Side-chain substitutions in a nanobody against a Mannheimia haemolytica UPF0231 protein

A surface that mixes acidic and aromatic side chains poses a chemical problem: a binder has to cover the greasy rings without stranding the neighbouring carboxylates away from water or a polar partner. The UPF0231 protein encoded in the hemN 3' region of Mannheimia haemolytica presented such a site to a nanobody. All structures and binding effects described here were computed, and however plausible, they were not measured.

Target sequence: MEYQFTHSIHGVVAKCSMDHEAFARWLNAEITENPSQLAPIFAEIEKCRAAFPNHYECVFEGREYSLYFDYDEVMAKANNLDAAFDDEEMEEGFQFYNEESIAFCGLDDFEKFLKAYQHFVQTYH

Starting nanobody: EVQLLESGGGLVQPGGSLRLSCAASGFVFSLYAMSWVRQAPGKGPEWVSGINSDGSSTYYARSVEGRFTISRDNSKNTLYLQMNSLRAEDTAVYYCAKLFFPPSNRRRFYISHRGQGTLVTVSS

Computed backbone of the complex, before any changes:
Amino acid sequence: MEYQFTHSIHGVVAKCSMDHEAFARWLNAEITENPSQLAPIFAEIEKCRAAFPNHYECVFEGREYSLYFDYDEVMAKANNLDAAFDDEEMEEGFQFYNEESIAFCGLDDFEKFLKAYQHFVQTYH
Amino acid sequence: EVQLLESGGGLVQPGGSLRLSCAASGFVFSLYAMSWVRQAPGKGPEWVSGINSDGSSTYYARSVEGRFTISRDNSKNTLYLQMNSLRAEDTAVYYCAKLFFPPSNRRRFYISHRGQGTLVTVSS
Repeated sequence: MEYQFTHSIHGVVAKCSMDHEAFARWLNAEITENPSQLAPIFAEIEKCRAAFPNHYECVFEGREYSLYFDYDEVMAKANNLDAAFDDEEMEEGFQFYNEESIAFCGLDDFEKFLKAYQHFVQTYH
Repeated sequence: EVQLLESGGGLVQPGGSLRLSCAASGFVFSLYAMSWVRQAPGKGPEWVSGINSDGSSTYYARSVEGRFTISRDNSKNTLYLQMNSLRAEDTAVYYCAKLFFPPSNRRRFYISHRGQGTLVTVSS
């Protein structure tokens, strides 16, 4: 996962590589206005890491994007993605997606992404 | 770091057979459910088959049930698809896919990673 942070007139903006765009969209939508939400997310990352290879899971529901943790994998997903598919063709157990609405990464890569964001904000206030 | 590498595709006549393989690395293969997905030229992706993490449960799309068999060897980190009684409509790029089941709805799954695919062409 590749990422960069910039300042805009509306605050910090994150961008991720094409396959990981949903993580940047989640961060911009859910965290930049509520940075206190990072502390419980870091706490859950540590629980996932400590449990692995045993199963551990959790969900952080946002207004526009949600995070899902299962084992050592993280999914960021747009909340409206399911509504786009549910009415037309939902087969049990299968989902089509686009990379702006859904992304996946490993737990360690996700933690590095969040730590890089914190560093940027602290350094360039 | 997740890598999925498909092989075994090729040109085959109707009624023929092929066996696809997918070599997995960069994750603990035995913990994750896996799937085959295919995409025919000019069409959207189609789910073909799925298998749970220990291989004890297998699932098939109606279009391939009775003709295709999914299997896995967790000691070799390899997923397989045995395709028998092949038809022209089975022509597609076949992708090995790693599945993610979200905690809020375990009946829905998403493809977290897929390989570059292997082409299967069924033509006389």

Residues were numbered sequentially along each chain, without an antibody scheme. In the starting model, the binder's CDR3 lay across the target's strands, CDR1 met target F52 and Y71, and the framework covered target F94 and F96. Each mutant was built from and compared with the baseline, the best design up to that point.

1. Y32K/S104F gave a predicted gain. In CDR1, binder Y32 had hydrogen-bonded to target D72, whereas lysine formed salt bridges with both D72 and E73. In CDR3, the new phenylalanine rested against target V59, which serine had only grazed. Better charge pairing or added nonpolar contact could have helped, and both substitutions were carried forward.

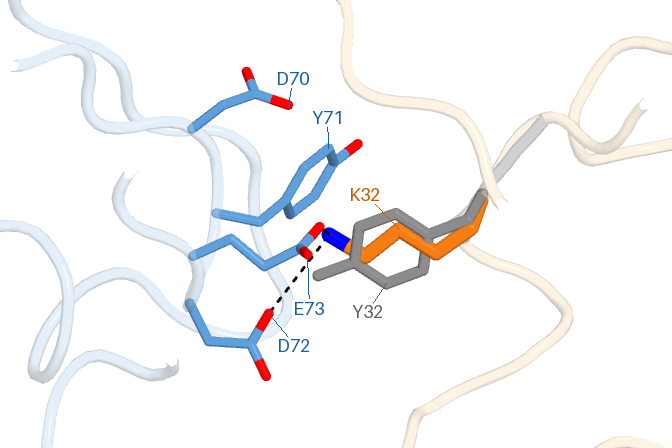
Y32K beside target D70, Y71, D72 and E73, with the old side chain gray, the new one orange and target residues blue. Only one of the repeated predictions is pictured each time, with dashes for its possible hydrogen bonds; only those that persist from model to model count as bonds in the text.

2. R108S/Y110H was predicted to bind far worse. Binder R108 had formed a salt bridge with target D82, while Y110 hydrogen-bonded to that aspartate and lay against target M75, K77, Y97, I102 and F104. The mutant could not be placed reliably, so it was only an inference that the smaller side chains left this patch poorly covered.

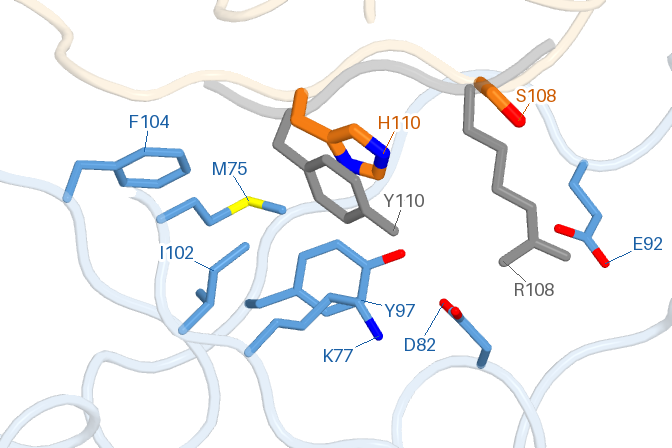
R108S/Y110H laid onto the baseline pose, with target residues including M75, K77, D82 and Y97.

3. With F101G/P102I/F109Y/H113R, the modelled interface improved. Binder F101 had scarcely reached target D70, but glycine made a backbone hydrogen bond to it, perhaps helped by greater flexibility. Isoleucine kept proline's contact with target Y68, tyrosine loosened the contact with target F94, and binder position 113 still lacked a steady partner. All four entered the baseline, their separate effects unknown.

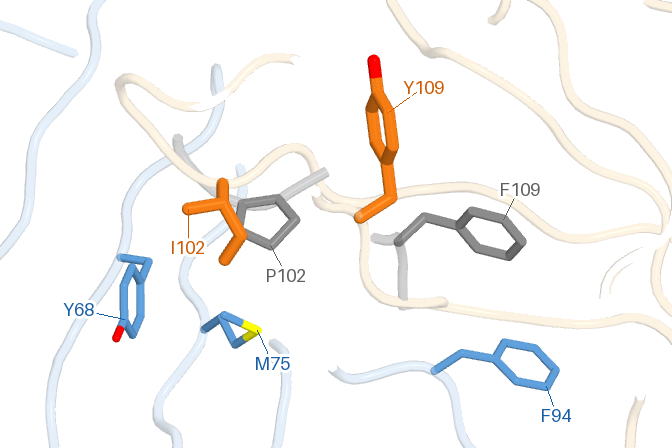
F109Y and P102I with target Y68, M75 and F94.

4. L31G/R108L/Y109F/Y110F brought a large predicted loss. Glycine gave up leucine's packing against target F52, P53 and Y71. Binder positions 108 and 110 both lost their polar links to target D82, although L108 reached target F85 and M90, and the F109 backbone bonded to target Y97. The pose shifted, and the new contacts apparently did not repay those removed.

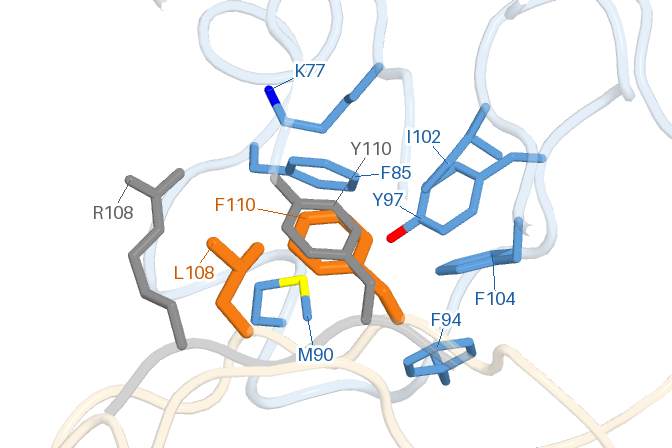
Y110F and R108L among target residues including K77, F85, M90 and Y97.

5. The predicted effect of F100Y/S112R was strongly negative. Binder F100 had nestled among target Y68, F69, D70, E73, V74, M75 and F104, with binder S112 alongside, hydrogen-bonded to E73. No dependable pose emerged for the mutant. An added hydroxyl or a long arginine may have crowded this shared patch.

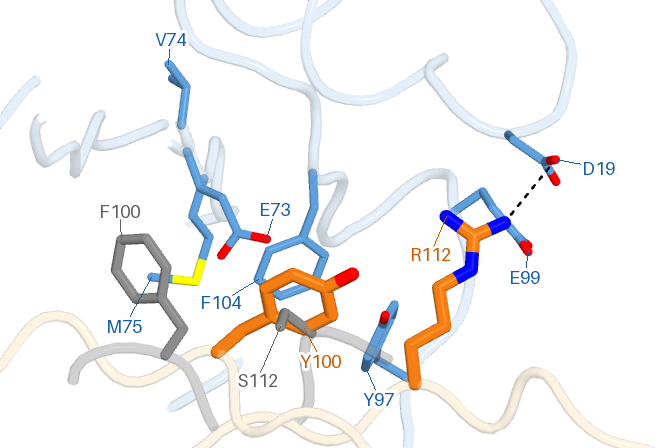
F100Y/S112R near target E73, V74, M75 and F104.

6. K32Y/G101F/R107H/R113I made the modelled interface deteriorate sharply. In the baseline, binder K32 paired with target D70 and E73, and the G101 backbone bonded to D70, while the two arginines made little contact. The mutant's placement was uncertain, but removing three positive charges plausibly reduced attraction to an acidic target.

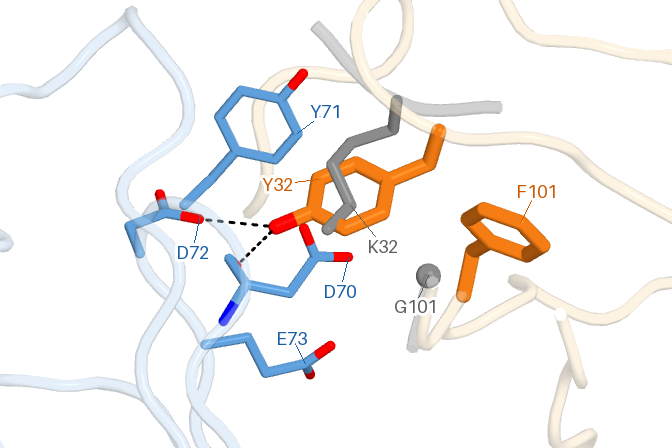
K32Y and G101F with target D70, Y71, D72 and E73.

7. L99H/R107K was predicted to bind worse. Both binder positions only skimmed the target before and after, so their own contacts explained little. The pose moved, however, separating binder F100 from target F69 and binder P103 from target E57 and V59. This suggested an indirect effect on how CDR3 sat.

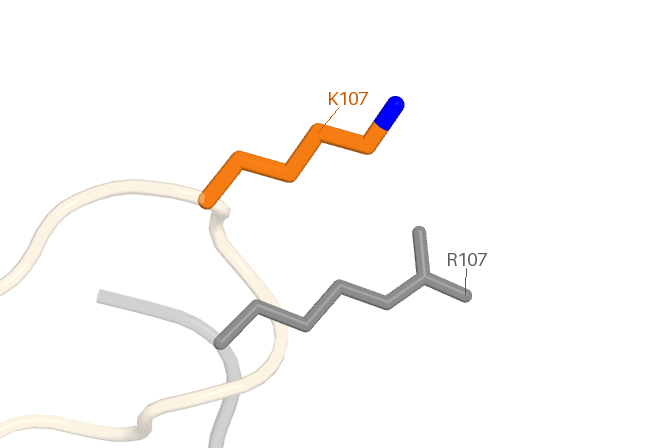
R107K, with the baseline binder laid onto the new pose and no target residue near enough to draw.

8. F100W/F104L produced a large predicted loss. Tryptophan touched the same target residues as binder F100, but nearby S112 lost its hydrogen bond to target E73, possibly through crowding. Binder F104 had lain against target E57 and V59, its backbone bonded to E57, whereas leucine made no lasting contact. Either substitution could have been responsible.

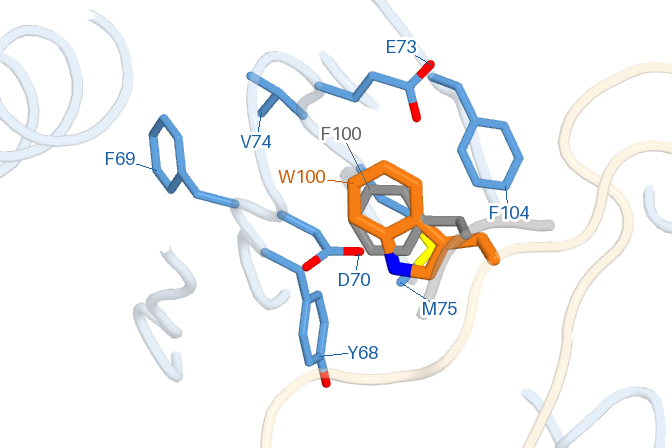
F100W among target residues including Y68, D70, E73, M75 and F104.

9. For F100I/I111V, the predicted effect was strongly negative. Isoleucine at binder position 100 retained target E73, M75 and F104 but no longer reached Y68, F69, D70 or V74. Valine preserved the contact with target F94. The likelier cause was therefore the exchange of a broad, flat ring for a smaller branched side chain.

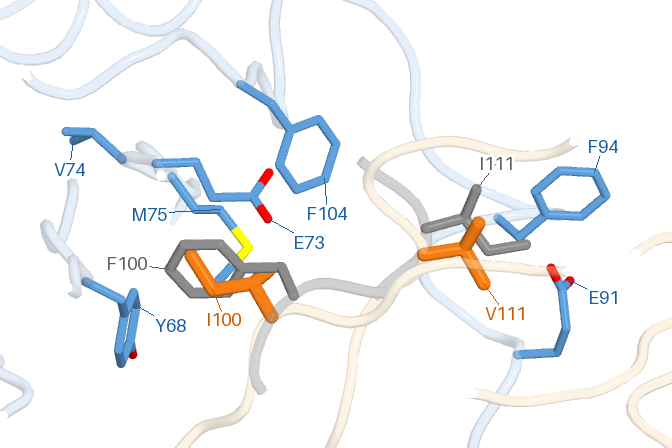
F100I/I111V with target residues including Y68, M75, F94 and F104.

10. L99R/P103Y was predicted to bind much worse. Binder P103 had rested on target E57, V59 and Y68, while L99 made only glancing contact. In the shifted pose, neither replacement engaged the target steadily. Proline's compact ring may have both fitted the strand surface and shaped the loop, and the added positive charge found no partner.

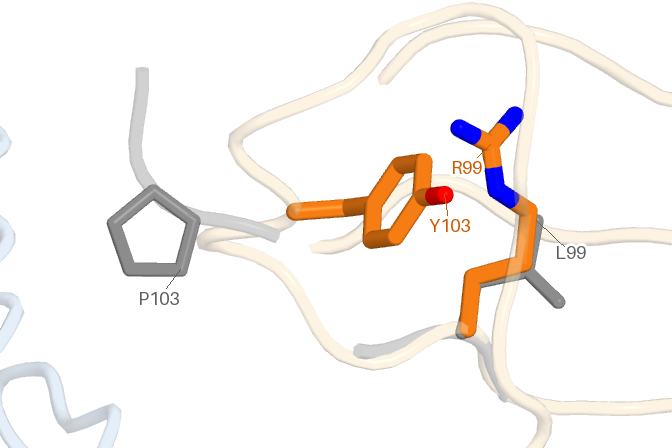
L99R/P103Y, with the baseline binder superimposed on the new pose and no target residue within drawing range.

11. The modelled interface deteriorated with G101F/Y110W. The backbone bond from binder position 101 to target D70 survived, so it did not require glycine. Tryptophan extended to target L81 and F85 but lacked tyrosine's hydrogen bond to D82, and binder P103 left target V59 and Y68. Extra bulk may have cost more in fit than it added in coverage.

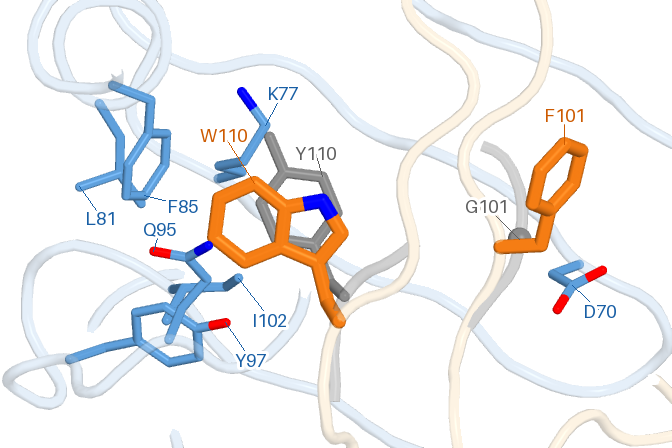
G101F/Y110W near target D70, K77, L81, F85 and Y97.

12. I102L/Y109K/S112M/R113W led to a large predicted loss. Binder residue 102 moved from target Y68 to H55, K109 leaned on target F94, and position 113 stayed unengaged. Methionine touched target E73 without replacing serine's hydrogen bond. The pose also shifted, pulling binder L31 off target F52, P53 and Y71, so the cost probably extended beyond CDR3.

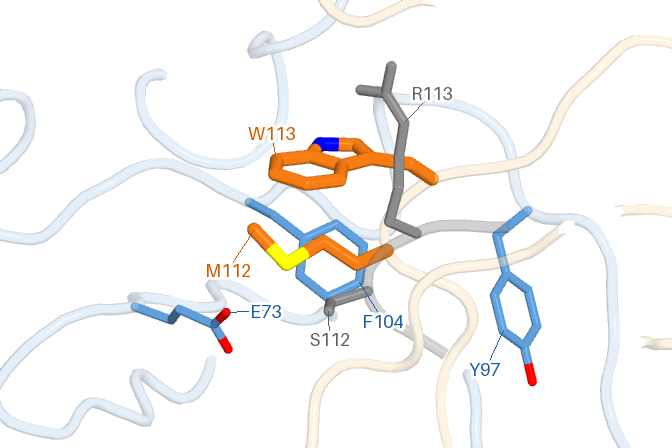
S112M and R113W with target E73, Y97 and F104.

13. With F100M/Y109F, the modelled interface deteriorated severely. Methionine kept most of binder F100's neighbours, losing target V74, and position 109 remained peripheral. Elsewhere, binder L31 parted from target F52 and binder P103 from target V59. A flexible chain perhaps seated the loop less firmly than a rigid ring, though the local changes were modest for such an outcome.

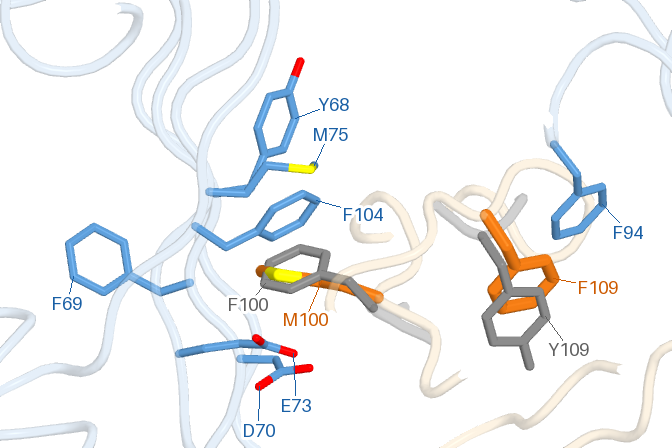
F100M/Y109F among target residues including Y68, E73, M75 and F94.

14. Y59R/F104S was predicted to bind better. In CDR2, binder Y59 had lacked a steady partner, whereas arginine formed a salt bridge with target D87 and a hydrogen bond to its backbone. Serine gave up the contacts with target E57 and V59, but binder R106 gained a salt bridge to target D86, and binder L99 met target F85. Engaging this acidic loop apparently outweighed the losses, and the pair joined the baseline.

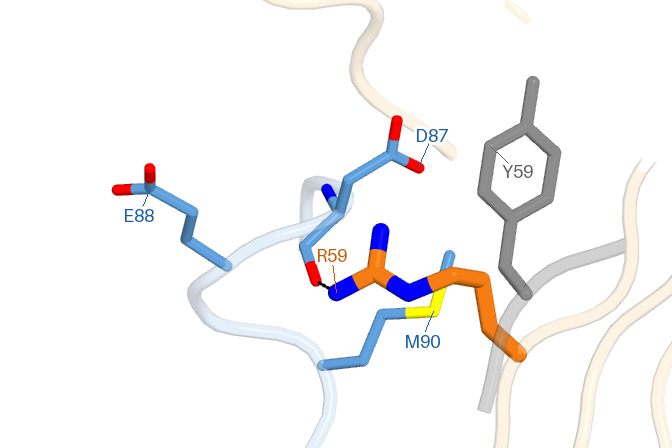
Y59R with target D87, E88 and M90.

15. R59Y/R108L left predicted binding about unchanged. The binder's salt bridges to target D87 and D82 disappeared, but tyrosine lay against target D87 and M90, and leucine against target A83 and D86. Packing may have compensated for charge pairing, which cautioned against crediting R59 alone for the preceding gain. The baseline kept both arginines.

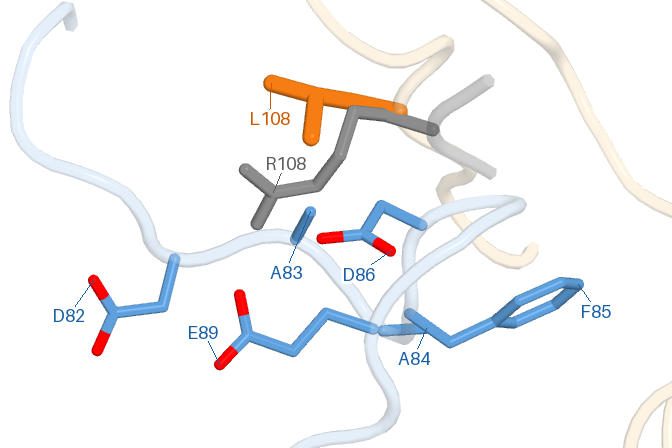
R108L beside target D82, A83, A84, F85, D86 and E89.

16. R59I/F100E had a strongly negative predicted effect. The mutant yielded no trustworthy pose, leaving only chemical inference. Isoleucine could not reproduce the salt bridge to target D87, and glutamate replaced a well-packed ring with a negative charge that would probably be repelled by target D70 and E73.

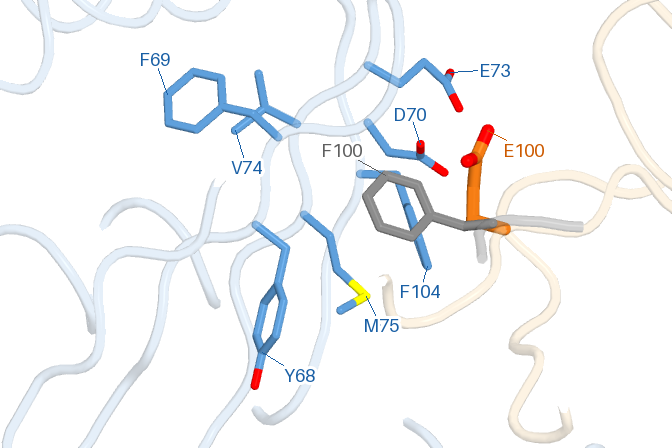
F100E with target residues including Y68, D70, E73 and M75.

17. Y109L/I111Q resulted in a predicted loss. Binder Y109 had lain against target F85 and shared a backbone hydrogen bond with it, whereas leucine's backbone bonded to target M90 in a shifted pose. Glutamine traded isoleucine's contacts with target F94 and Y97 for a bond to the G93 backbone. Binder V37 also left F94, suggesting poorer nonpolar cover for that target ring.

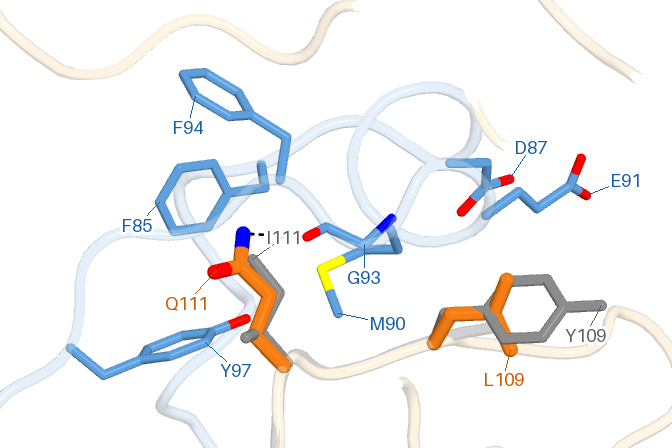
Y109L/I111Q near target F85, M90, G93, F94 and Y97.

18. R59Y/G101N/P103E/Y109W was predicted to bind worse. Asparagine and tryptophan preserved the interactions with target D70 and F85, respectively. Tyrosine exchanged target D87 for M90, and binder R106 lost its salt bridge to target D86. Glutamate forfeited proline's packing against target E57 and V59 and brought a like charge near E57, a plausible contributor to the loss.

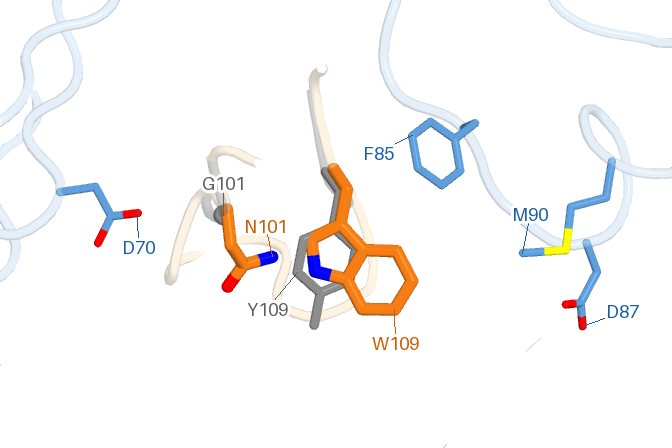
Y109W and G101N with target D70, F85, D87 and M90.

The best design overall was mutant 14, which was predicted to bind far better than the start and had a confidently modelled interface. It carried Y32K/Y59R/F101G/P102I/F109Y/H113R, with binder position 104 back at serine.

Final nanobody: EVQLLESGGGLVQPGGSLRLSCAASGFVFSLKAMSWVRQAPGKGPEWVSGINSDGSSTRYARSVEGRFTISRDNSKNTLYLQMNSLRAEDTAVYYCAKLFGIPSNRRRYYISRRGQGTLVTVSS

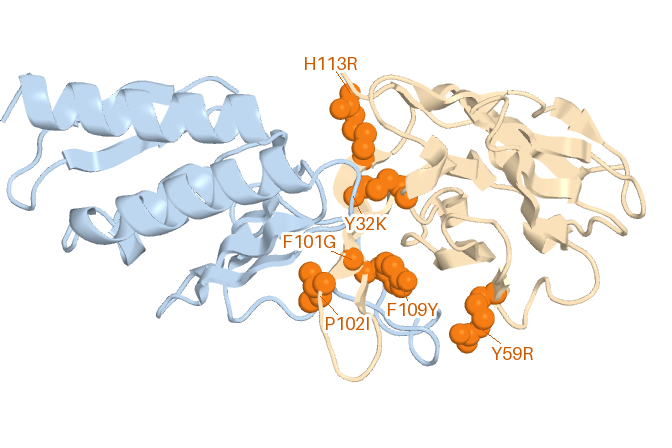
The final complex, with the target pale blue, the binder pale orange and side chains that differ from the start as orange spheres.

The predictions favored an aromatic core in CDR3, with binder F100 on the target strands around Y68, E73 and M75, and binder Y110 against target M75, K77 and Y97. Every mutant that replaced either was predicted to bind worse, although each carried other substitutions too. With the same caveat, the models preferred a small hydrogen-bonding serine at binder position 112, proline at 103, and nonpolar side chains at 31 and 111, facing target F52 and F94 respectively. The binder's framework supplied further cover for target M90, F94 and F96.

Around that core, the predictions favored positive side chains within reach of carboxylates: binder K32 and K98 near target E73, and binder R59, R106 and R108 along the acidic loop, where positions 59 and 108 also jointly tolerated tyrosine and leucine. Backbone hydrogen bonds tied binder G101 to target D70 and binder Y109 to target F85. The changes to avoid, as far as these combined substitutions could show, were resizing the core rings, enlarging S112, stripping the side chain from L31, and placing acidic residues at binder positions 100 or 103 beside the target's own carboxylates.